Interviewer: The target is a redoxin domain-containing protein from a Candidatus Helarchaeota archaeon, possibly just one domain of it, and the binder is a 65-residue minibinder.

The target sequence is MKDKFNMVGMKIPEFTLPNSRGDRVNIQEFMGKKVLLILLRGLMDPFCQAHIVRLAKEIEKFEQLNTEIYAITADRFENARRLELRYAKRKFPIFFDRTREVVKLLHQEVWILRLGRMPAILILDKKGIVQWAYYGDSMRDIPSNKTLFEVIEKISS

The starting design is GRKLSKKEKRALKLLKEANDNADDFYGEGGQFSMKKLVKKFRELAKKYPDLKKHIDAYIKIPQSN

Co-folded model of the target and the binder:
Amino acid sequence: MKDKFNMVGMKIPEFTLPNSRGDRVNIQEFMGKKVLLILLRGLMDPFCQAHIVRLAKEIEKFEQLNTEIYAITADRFENARRLELRYAKRKFPIFFDRTREVVKLLHQEVWILRLGRMPAILILDKKGIVQWAYYGDSMRDIPSNKTLFEVIEKISS
Amino acid sequence: GRKLSKKEKRALKLLKEANDNADDFYGEGGQFSMKKLVKKFRELAKKYPDLKKHIDAYIKIPQSN
Repeated sequence: MKDKFNMVGMKIPEFTLPNSRGDRVNIQEFMGKKVLLILLRGLMDPFCQAHIVRLAKEIEKFEQLNTEIYAITADRFENARRLELRYAKRKFPIFFDRTREVVKLLHQEVWILRLGRMPAILILDKKGIVQWAYYGDSMRDIPSNKTLFEVIEKISS
Repeated sequence: GRKLSKKEKRALKLLKEANDNADDFYGEGGQFSMKKLVKKFRELAKKYPDLKKHIDAYIKIPQSN
């Protein structure tokens, strides 16, 4: 529906990012699990904050669906740490892409008249194939957890 | 839809160029800085005075809701 860059059907590019817990994790390490790959707007954005809060609130359901969260902020370690502690409540780490290389590779849009980076979500199957992509058109254009669960439940592999 | 004037096309090119360099508007704290954006567009309006009306409209865009 909102797959602006024809990502559905493609194998996710390989990349490694550090996270808010001091680990470095290659996206290929999640082979065998579904992945909710999230491109965050940033620490100071209230819609981004609320999104992280509702993901954390329902973390058990993502776990039951064999789904890992890989949330990326194009920011420094300190702000990824703040996102985890303040909004994810230590339920999942926040990855950070200080050079912005990965978010550009994943086509995160930037609109200076909408205060910068836009939200995006990719959902990967257990083989790392993109099954669903959503590139938001505004700071509040972020799918609900219900929408995400409906998509994830239909992914057979 | 409608055909854009020559001045509108030139102003859109400047907007696109600024957007292509959006990293210029982020501070060390990783937040998007409206102050930096406004400063950039004021500099462009000074450099291209025949486009000032069009450039100024961008930084006062009524984002309806």

Where do they meet?

Designer: Mostly along a target loop running from V110 to R117, which offers hydrophobic side chains, backbone groups for hydrogen bonding and positive charge. The target's M44, N79 and R100 lie around it. All the structures and binding effects here come from computation, not measurement.

Interviewer: Each mutation goes into the binder, and each design is compared with the best design so far. How does D23E affect the predicted favourability of binding?

Designer: It goes up. D23, in the binder's first helix, rests against the target's R100 and forms salt bridges with R100 and R117. Glutamate keeps all of these, so the contacts alone don't explain the gain. Its extra methylene may let the charge reach both arginines more comfortably. E23 is carried forward.

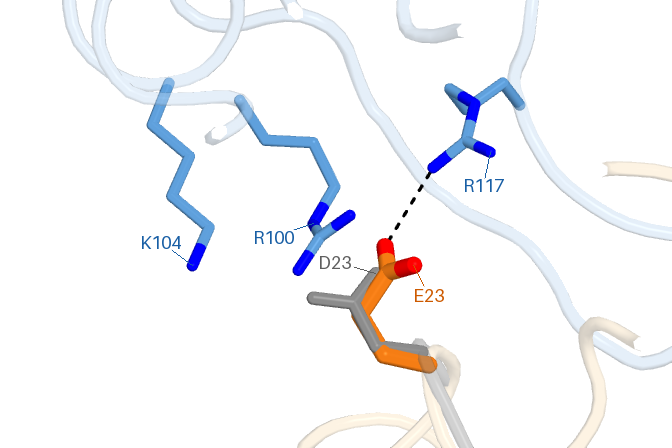
D23E beside target R100, K104 and R117, with the old side chain gray, the new one orange and target residues blue. Here and below, any dashes link polar atoms that lie close in one sampled model; the text counts only contacts that most of the models share.

Interviewer: Is F25M expected to make the binder stick better?

Designer: No, predicted binding is far worse. F25, in the first helix, lies against the target's I112, and with methionine no reliable bound structure emerges. Both are hydrophobic, but a thin, flexible chain probably cannot replace the ring's broad, rigid face.

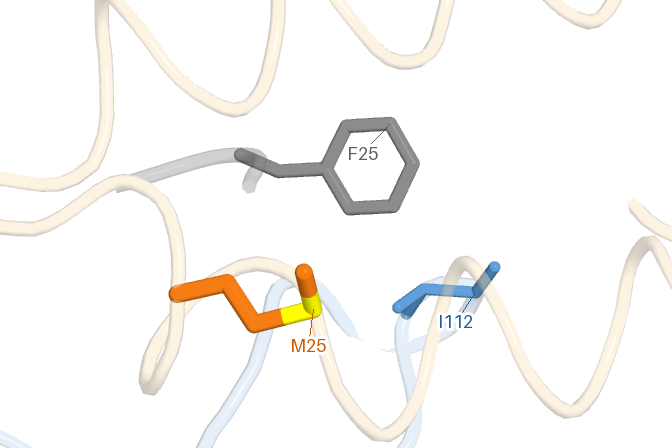
F25M near target I112, overlaid on the earlier design's pose.

Interviewer: Would you rate F41Y positive, negative or null for predicted affinity?

Designer: Strongly negative, most likely. F41 reaches from the second helix to the target's I112, and the tyrosine version has no convincing placement. The only addition is a hydroxyl, which may be crowded or buried without a hydrogen-bonding partner.

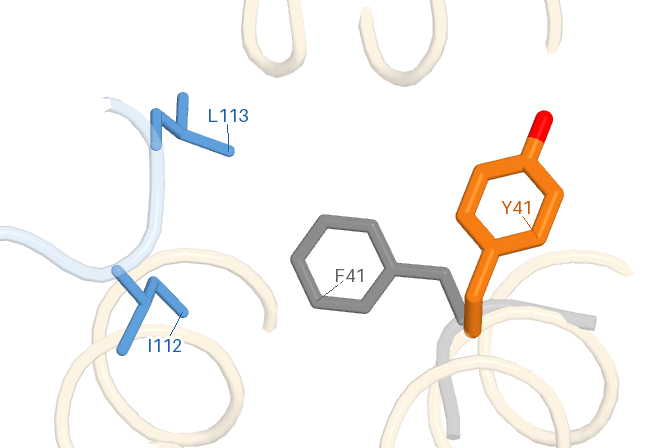
F41Y with target I112 and L113, overlaid on the earlier pose.

Interviewer: What does F32T do to the computed favourability of binding?

Designer: It falls sharply. F32 sits in the loop between the binder's first two helices and covers the target's I112, L115 and G116. With threonine, the binding mode becomes uncertain. A small, partly polar side chain would presumably leave much of that patch uncovered.

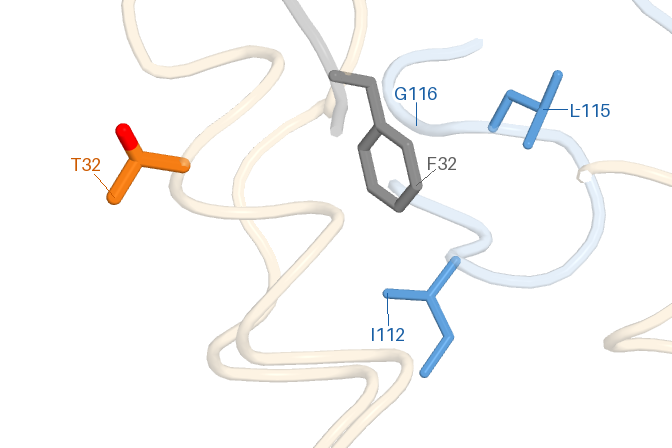
F32T against target I112, L115 and G116, shown on the earlier pose.

Interviewer: Does F32L improve modelled binding?

Designer: No, it makes it much worse, again without a dependable complex. Leucine is thoroughly hydrophobic, so that property alone appears insufficient. Spanning I112, L115 and G116 may take the reach and flatness of a ring.

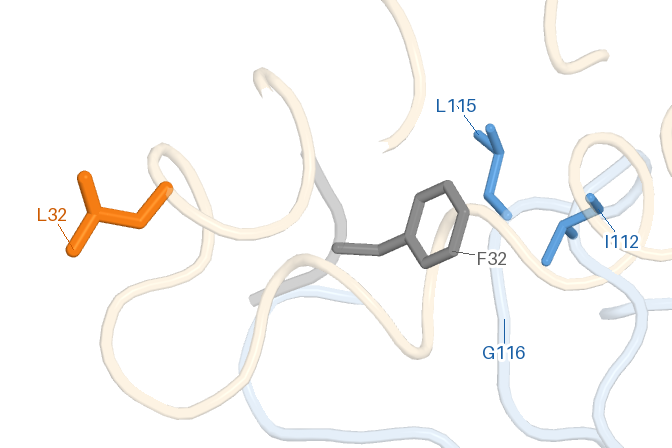
F32L with target I112, L115 and G116, placed on the earlier pose.

Interviewer: How would you rate G30Q for predicted affinity?

Designer: Very negative, most likely. G30, in the same binder loop, only grazes the target's D75, yet the glutamine version finds no clear way to dock. So faint a contact explains little. Glycine may allow a backbone turn that other residues resist, or there may be no room for a side chain.

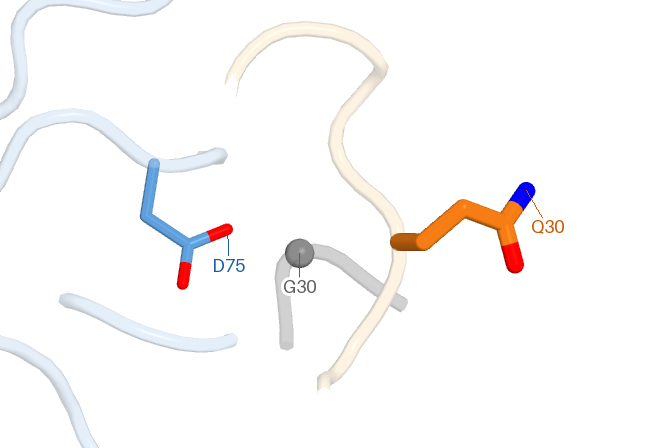
G30Q near target D75.

Interviewer: How does predicted binding respond to Q31I?

Designer: It weakens greatly. The binder's loop residue Q31 leans on the target's M44, and with isoleucine the complex cannot be placed with confidence. A hydrophobic partner for methionine sounds reasonable, but isoleucine gives up the polar amide and branches close to the backbone, either of which could unsettle the loop.

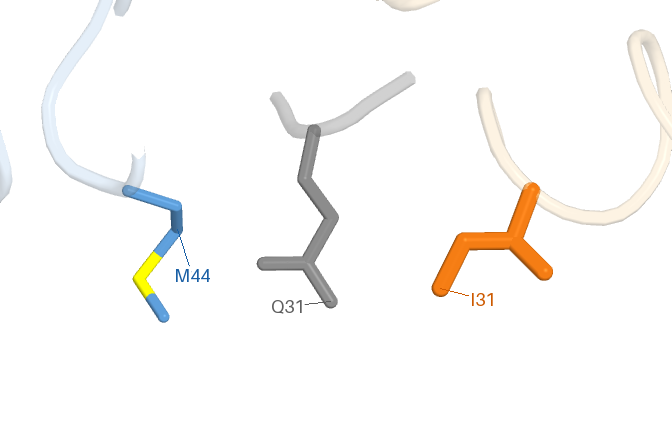
Q31I beside target M44, overlaid on the earlier pose.

Interviewer: Should G29T make the binder hold on better?

Designer: No, predicted binding stays roughly where it was. G29 hydrogen-bonds to the target's N79 through its own backbone, and threonine does the same. That bond needs no particular side chain, which probably explains the tolerance. The best design so far keeps G29.

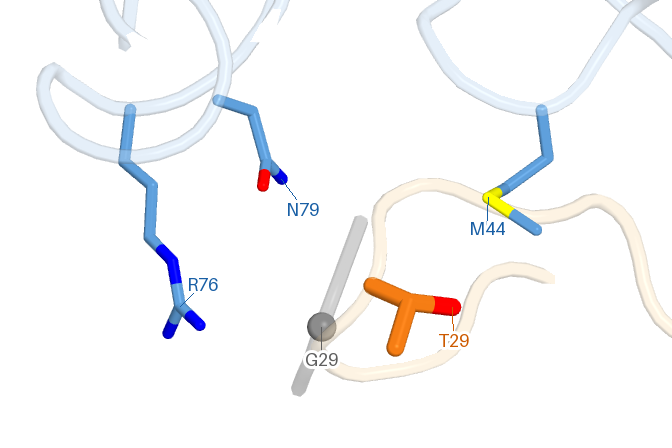
G29T among target M44, R76 and N79.

Interviewer: Is N19Q positive, negative or null for computed affinity?

Designer: Negative, most likely. N19, in the first helix, hydrogen-bonds to the target backbone at V110 and I112 and also nestles against I112. Glutamine retains all that and adds contact with W111, yet fares worse. The longer chain may have to strain to place its amide where asparagine's fits naturally.

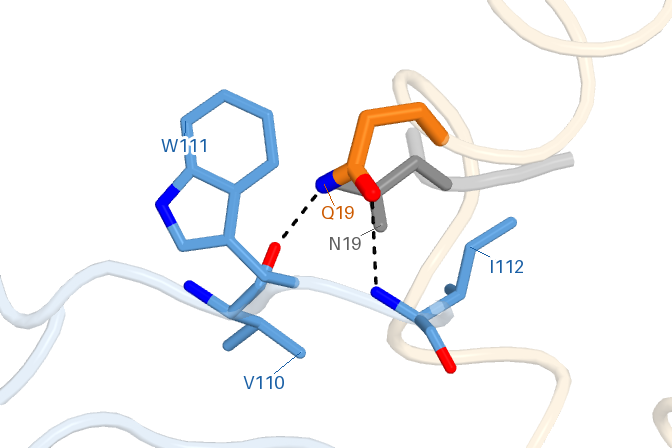
N19Q with target V110, W111 and I112.

Interviewer: Which way does Q31L move the predicted favourability of binding?

Designer: Far down. The glutamine's contact with the target's M44 gives way to an unreliable docking. Leucine branches farther out than isoleucine, so branching beside the backbone cannot be the whole explanation. Both results suggest that this position suits a slender chain with a polar tip.

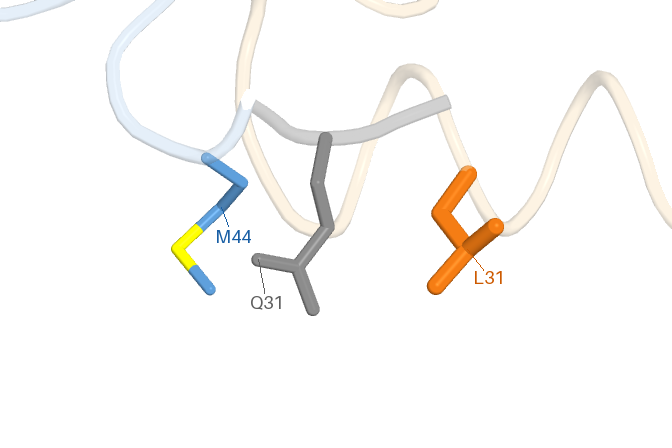
Q31L beside target M44, shown on the earlier pose.

Interviewer: Does L15F give tighter binding in the predictions?

Designer: No, it makes binding far worse. L15, in the first helix, meets the target's I112 and L113, and phenylalanine still touches both. The contacts therefore don't account for the loss. The larger ring may fit awkwardly or nudge neighbouring side chains out of place.

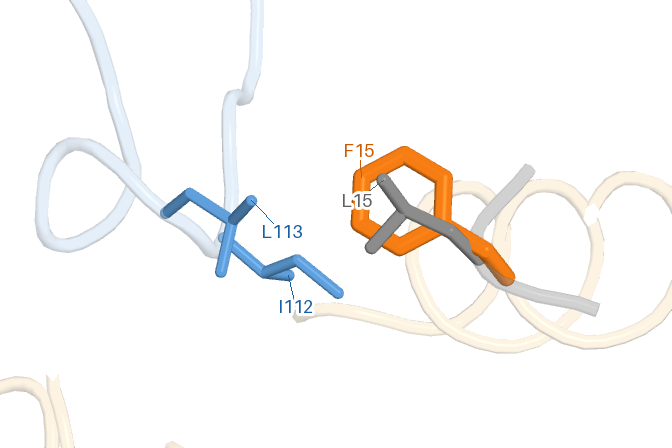
L15F against target I112 and L113.

Interviewer: What is your rating of F32Y for predicted affinity?

Designer: Heavily negative, most likely. Tyrosine preserves the ring that covers the target's I112, L115 and G116, but no trustworthy complex results. Its hydroxyl may lack space or a partner. Taken with threonine and leucine, this suggests that the spot needs both phenylalanine's shape and its nonpolar edge.

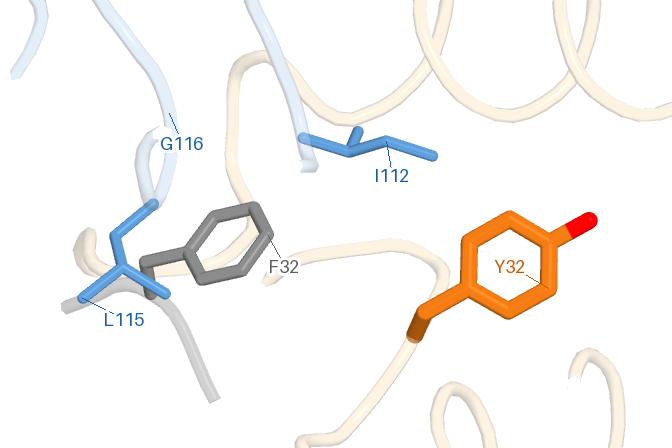
F32Y with target I112, L115 and G116, overlaid on the earlier pose.

Interviewer: How is the modelled favourability of binding affected by A22N?

Designer: It drops steeply. A22, in the first helix, sets its methyl group against the target's V110, while the asparagine version has no well-defined bound position. A larger, polar side chain probably crowds a close hydrophobic contact, and asparagine is also a poorer helix former.

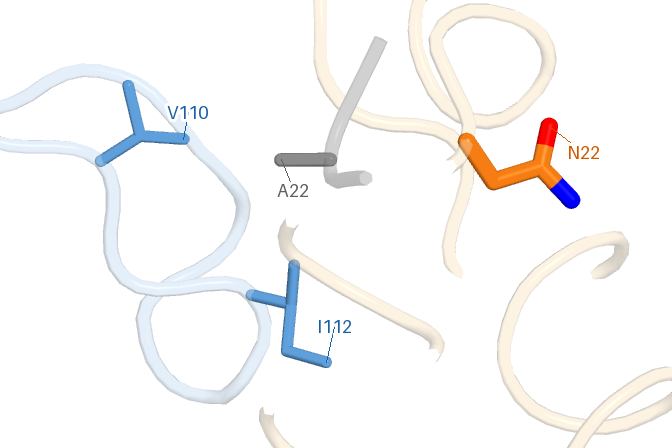
A22N near target V110 and I112, placed on the earlier pose.

Interviewer: Is E23Y predicted to help the binder stick?

Designer: No, it makes binding much worse. E23 pairs with the target's R100 and R117, and tyrosine leaves the docking in doubt. A ring can stack on arginine, but it cannot supply those salt bridges. Since aspartate and glutamate both form them, negative charge looks important here, though bulk could also contribute.

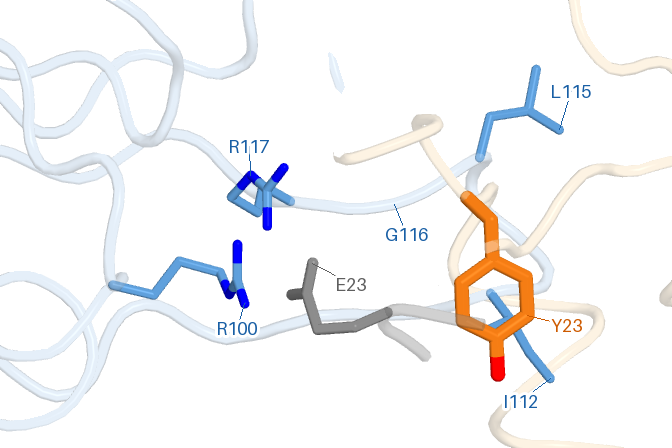
E23Y among target R100, I112, L115, G116 and R117, shown on the earlier pose.

Interviewer: Positive, negative or null for predicted affinity: N19L?

Designer: Strongly negative, most likely, with no credible bound arrangement. Leucine is close to asparagine in size, but its side chain cannot hydrogen-bond to the target backbone at V110 and I112. Glutamine keeps those bonds and loses less, so the amide seems to matter most, with length refining the fit.

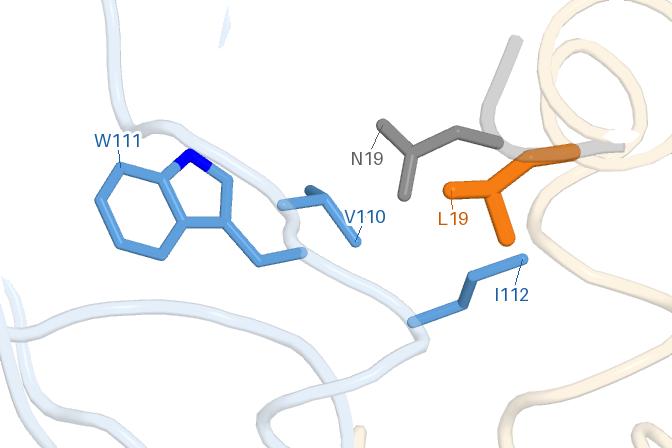
N19L with target V110, W111 and I112, overlaid on the earlier pose.

Interviewer: What happens to the computed favourability of binding with A18H?

Designer: It goes down a long way. A18, in the first helix, just brushes the target's I112, and with histidine the complex is poorly defined. A light contact need not mean spare room: the ring may collide with I112 or with the binder's own side chains.

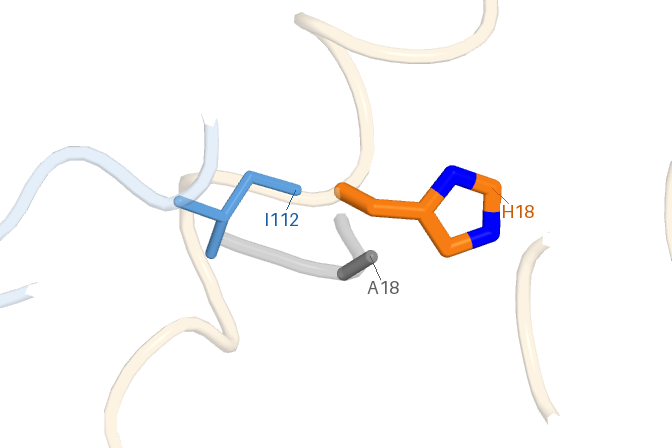
A18H near target I112.

Interviewer: Would N65Q be expected to make the binder stick better?

Designer: Yes, it improves predicted binding. N65, the binder's last residue, has no consistent contact with the target, whereas glutamine reaches the target's M139. The binder's P62 also gains contact with the target's L113, so the longer side chain may help this whole end settle onto the surface. Q65 is carried forward with E23.

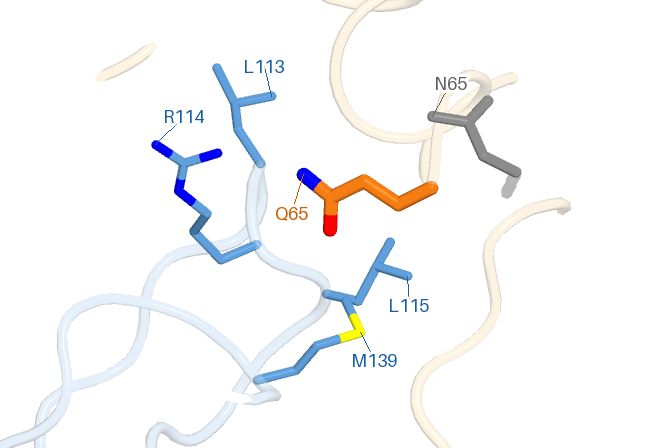
N65Q with target L113, R114, L115 and M139.

Interviewer: How do you rate P62A for modelled affinity?

Designer: Positive, most likely. P62, in the third helix, touches the target's L113 and L115, and alanine keeps only L113. Elsewhere, though, the binder's F41 gains L113, and Q65 now lies against the target's R114 and L115. Alanine restores the backbone NH that proline lacks, which may let the helix end seat itself better. A62 joins the best design so far.

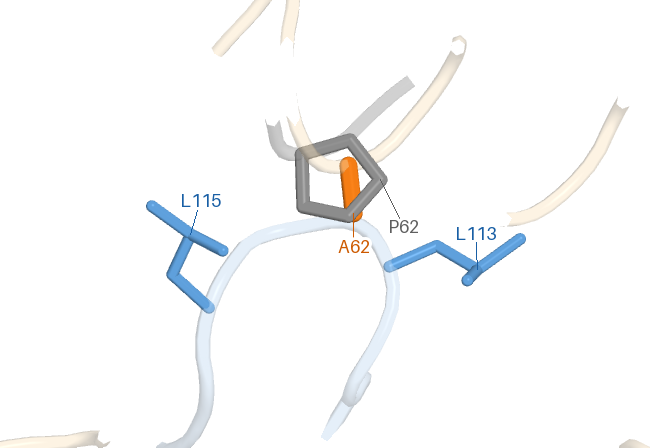
P62A beside target L113 and L115.

Interviewer: How does E28D affect the predicted favourability of binding?

Designer: It is essentially unaffected. E28, in the loop after the first helix, hardly meets the target's R76, while aspartate forms a backbone hydrogen bond to it. The charge is unchanged, and a bond at the interface's edge may gain little over bonding to water. E28 stays.

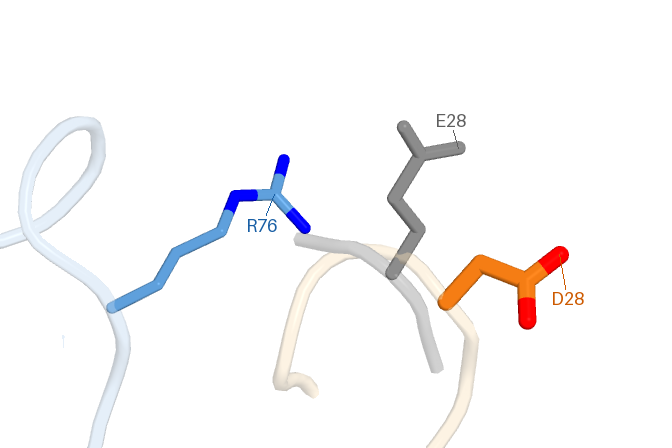
E28D near target R76.

Interviewer: Which design comes out best overall?

Designer: The one carrying D23E, N65Q and P62A. It is predicted to bind far better than the starting design, and its interface is modelled with confidence.

Its sequence is GRKLSKKEKRALKLLKEANDNAEDFYGEGGQFSMKKLVKKFRELAKKYPDLKKHIDAYIKIAQSQ

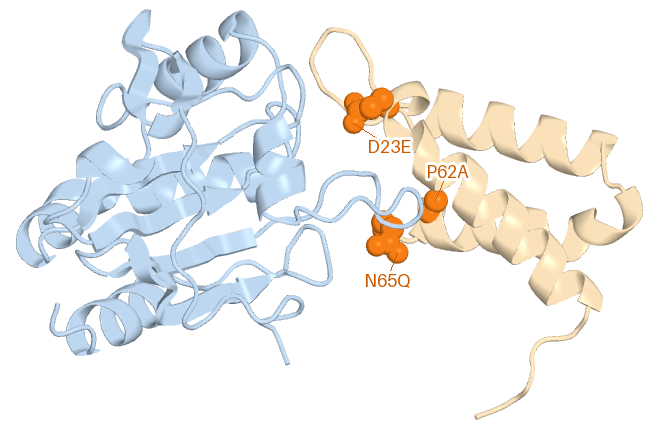
The whole final complex, with the target pale blue, the binder pale orange and side chains that differ from the start as orange spheres.

Interviewer: So what does this target want from a binder?

Designer: The predictions favor a close hydrophobic fit around the target's I112, L113 and L115. On the binder, that means leucine at 15, phenylalanine at 25, 32 and 41, and small alanines at 18 and 22. M34, L37, Y58 and I61 add to that surface, though they are not varied here.

For polar contacts, they favor asparagine at 19 to bond with the target backbone, and an acid at 23, preferably glutamate, for the target's R100 and R117. The binder's Y26 also bonds to the backbone of R117, but is untested. The binder's loop does best keeping G30 and Q31, while 28 and 29 each tolerate the one alternative tried. At the far end, alanine at 62 and glutamine at 65 extend the fit along the target's L113 to L115.

The predictions argue against replacing the phenylalanines, even with tyrosine, enlarging the residues at 15, 18, 22 or 30, putting branched hydrophobic side chains at 31, and giving up the amide at 19 or the charge at 23.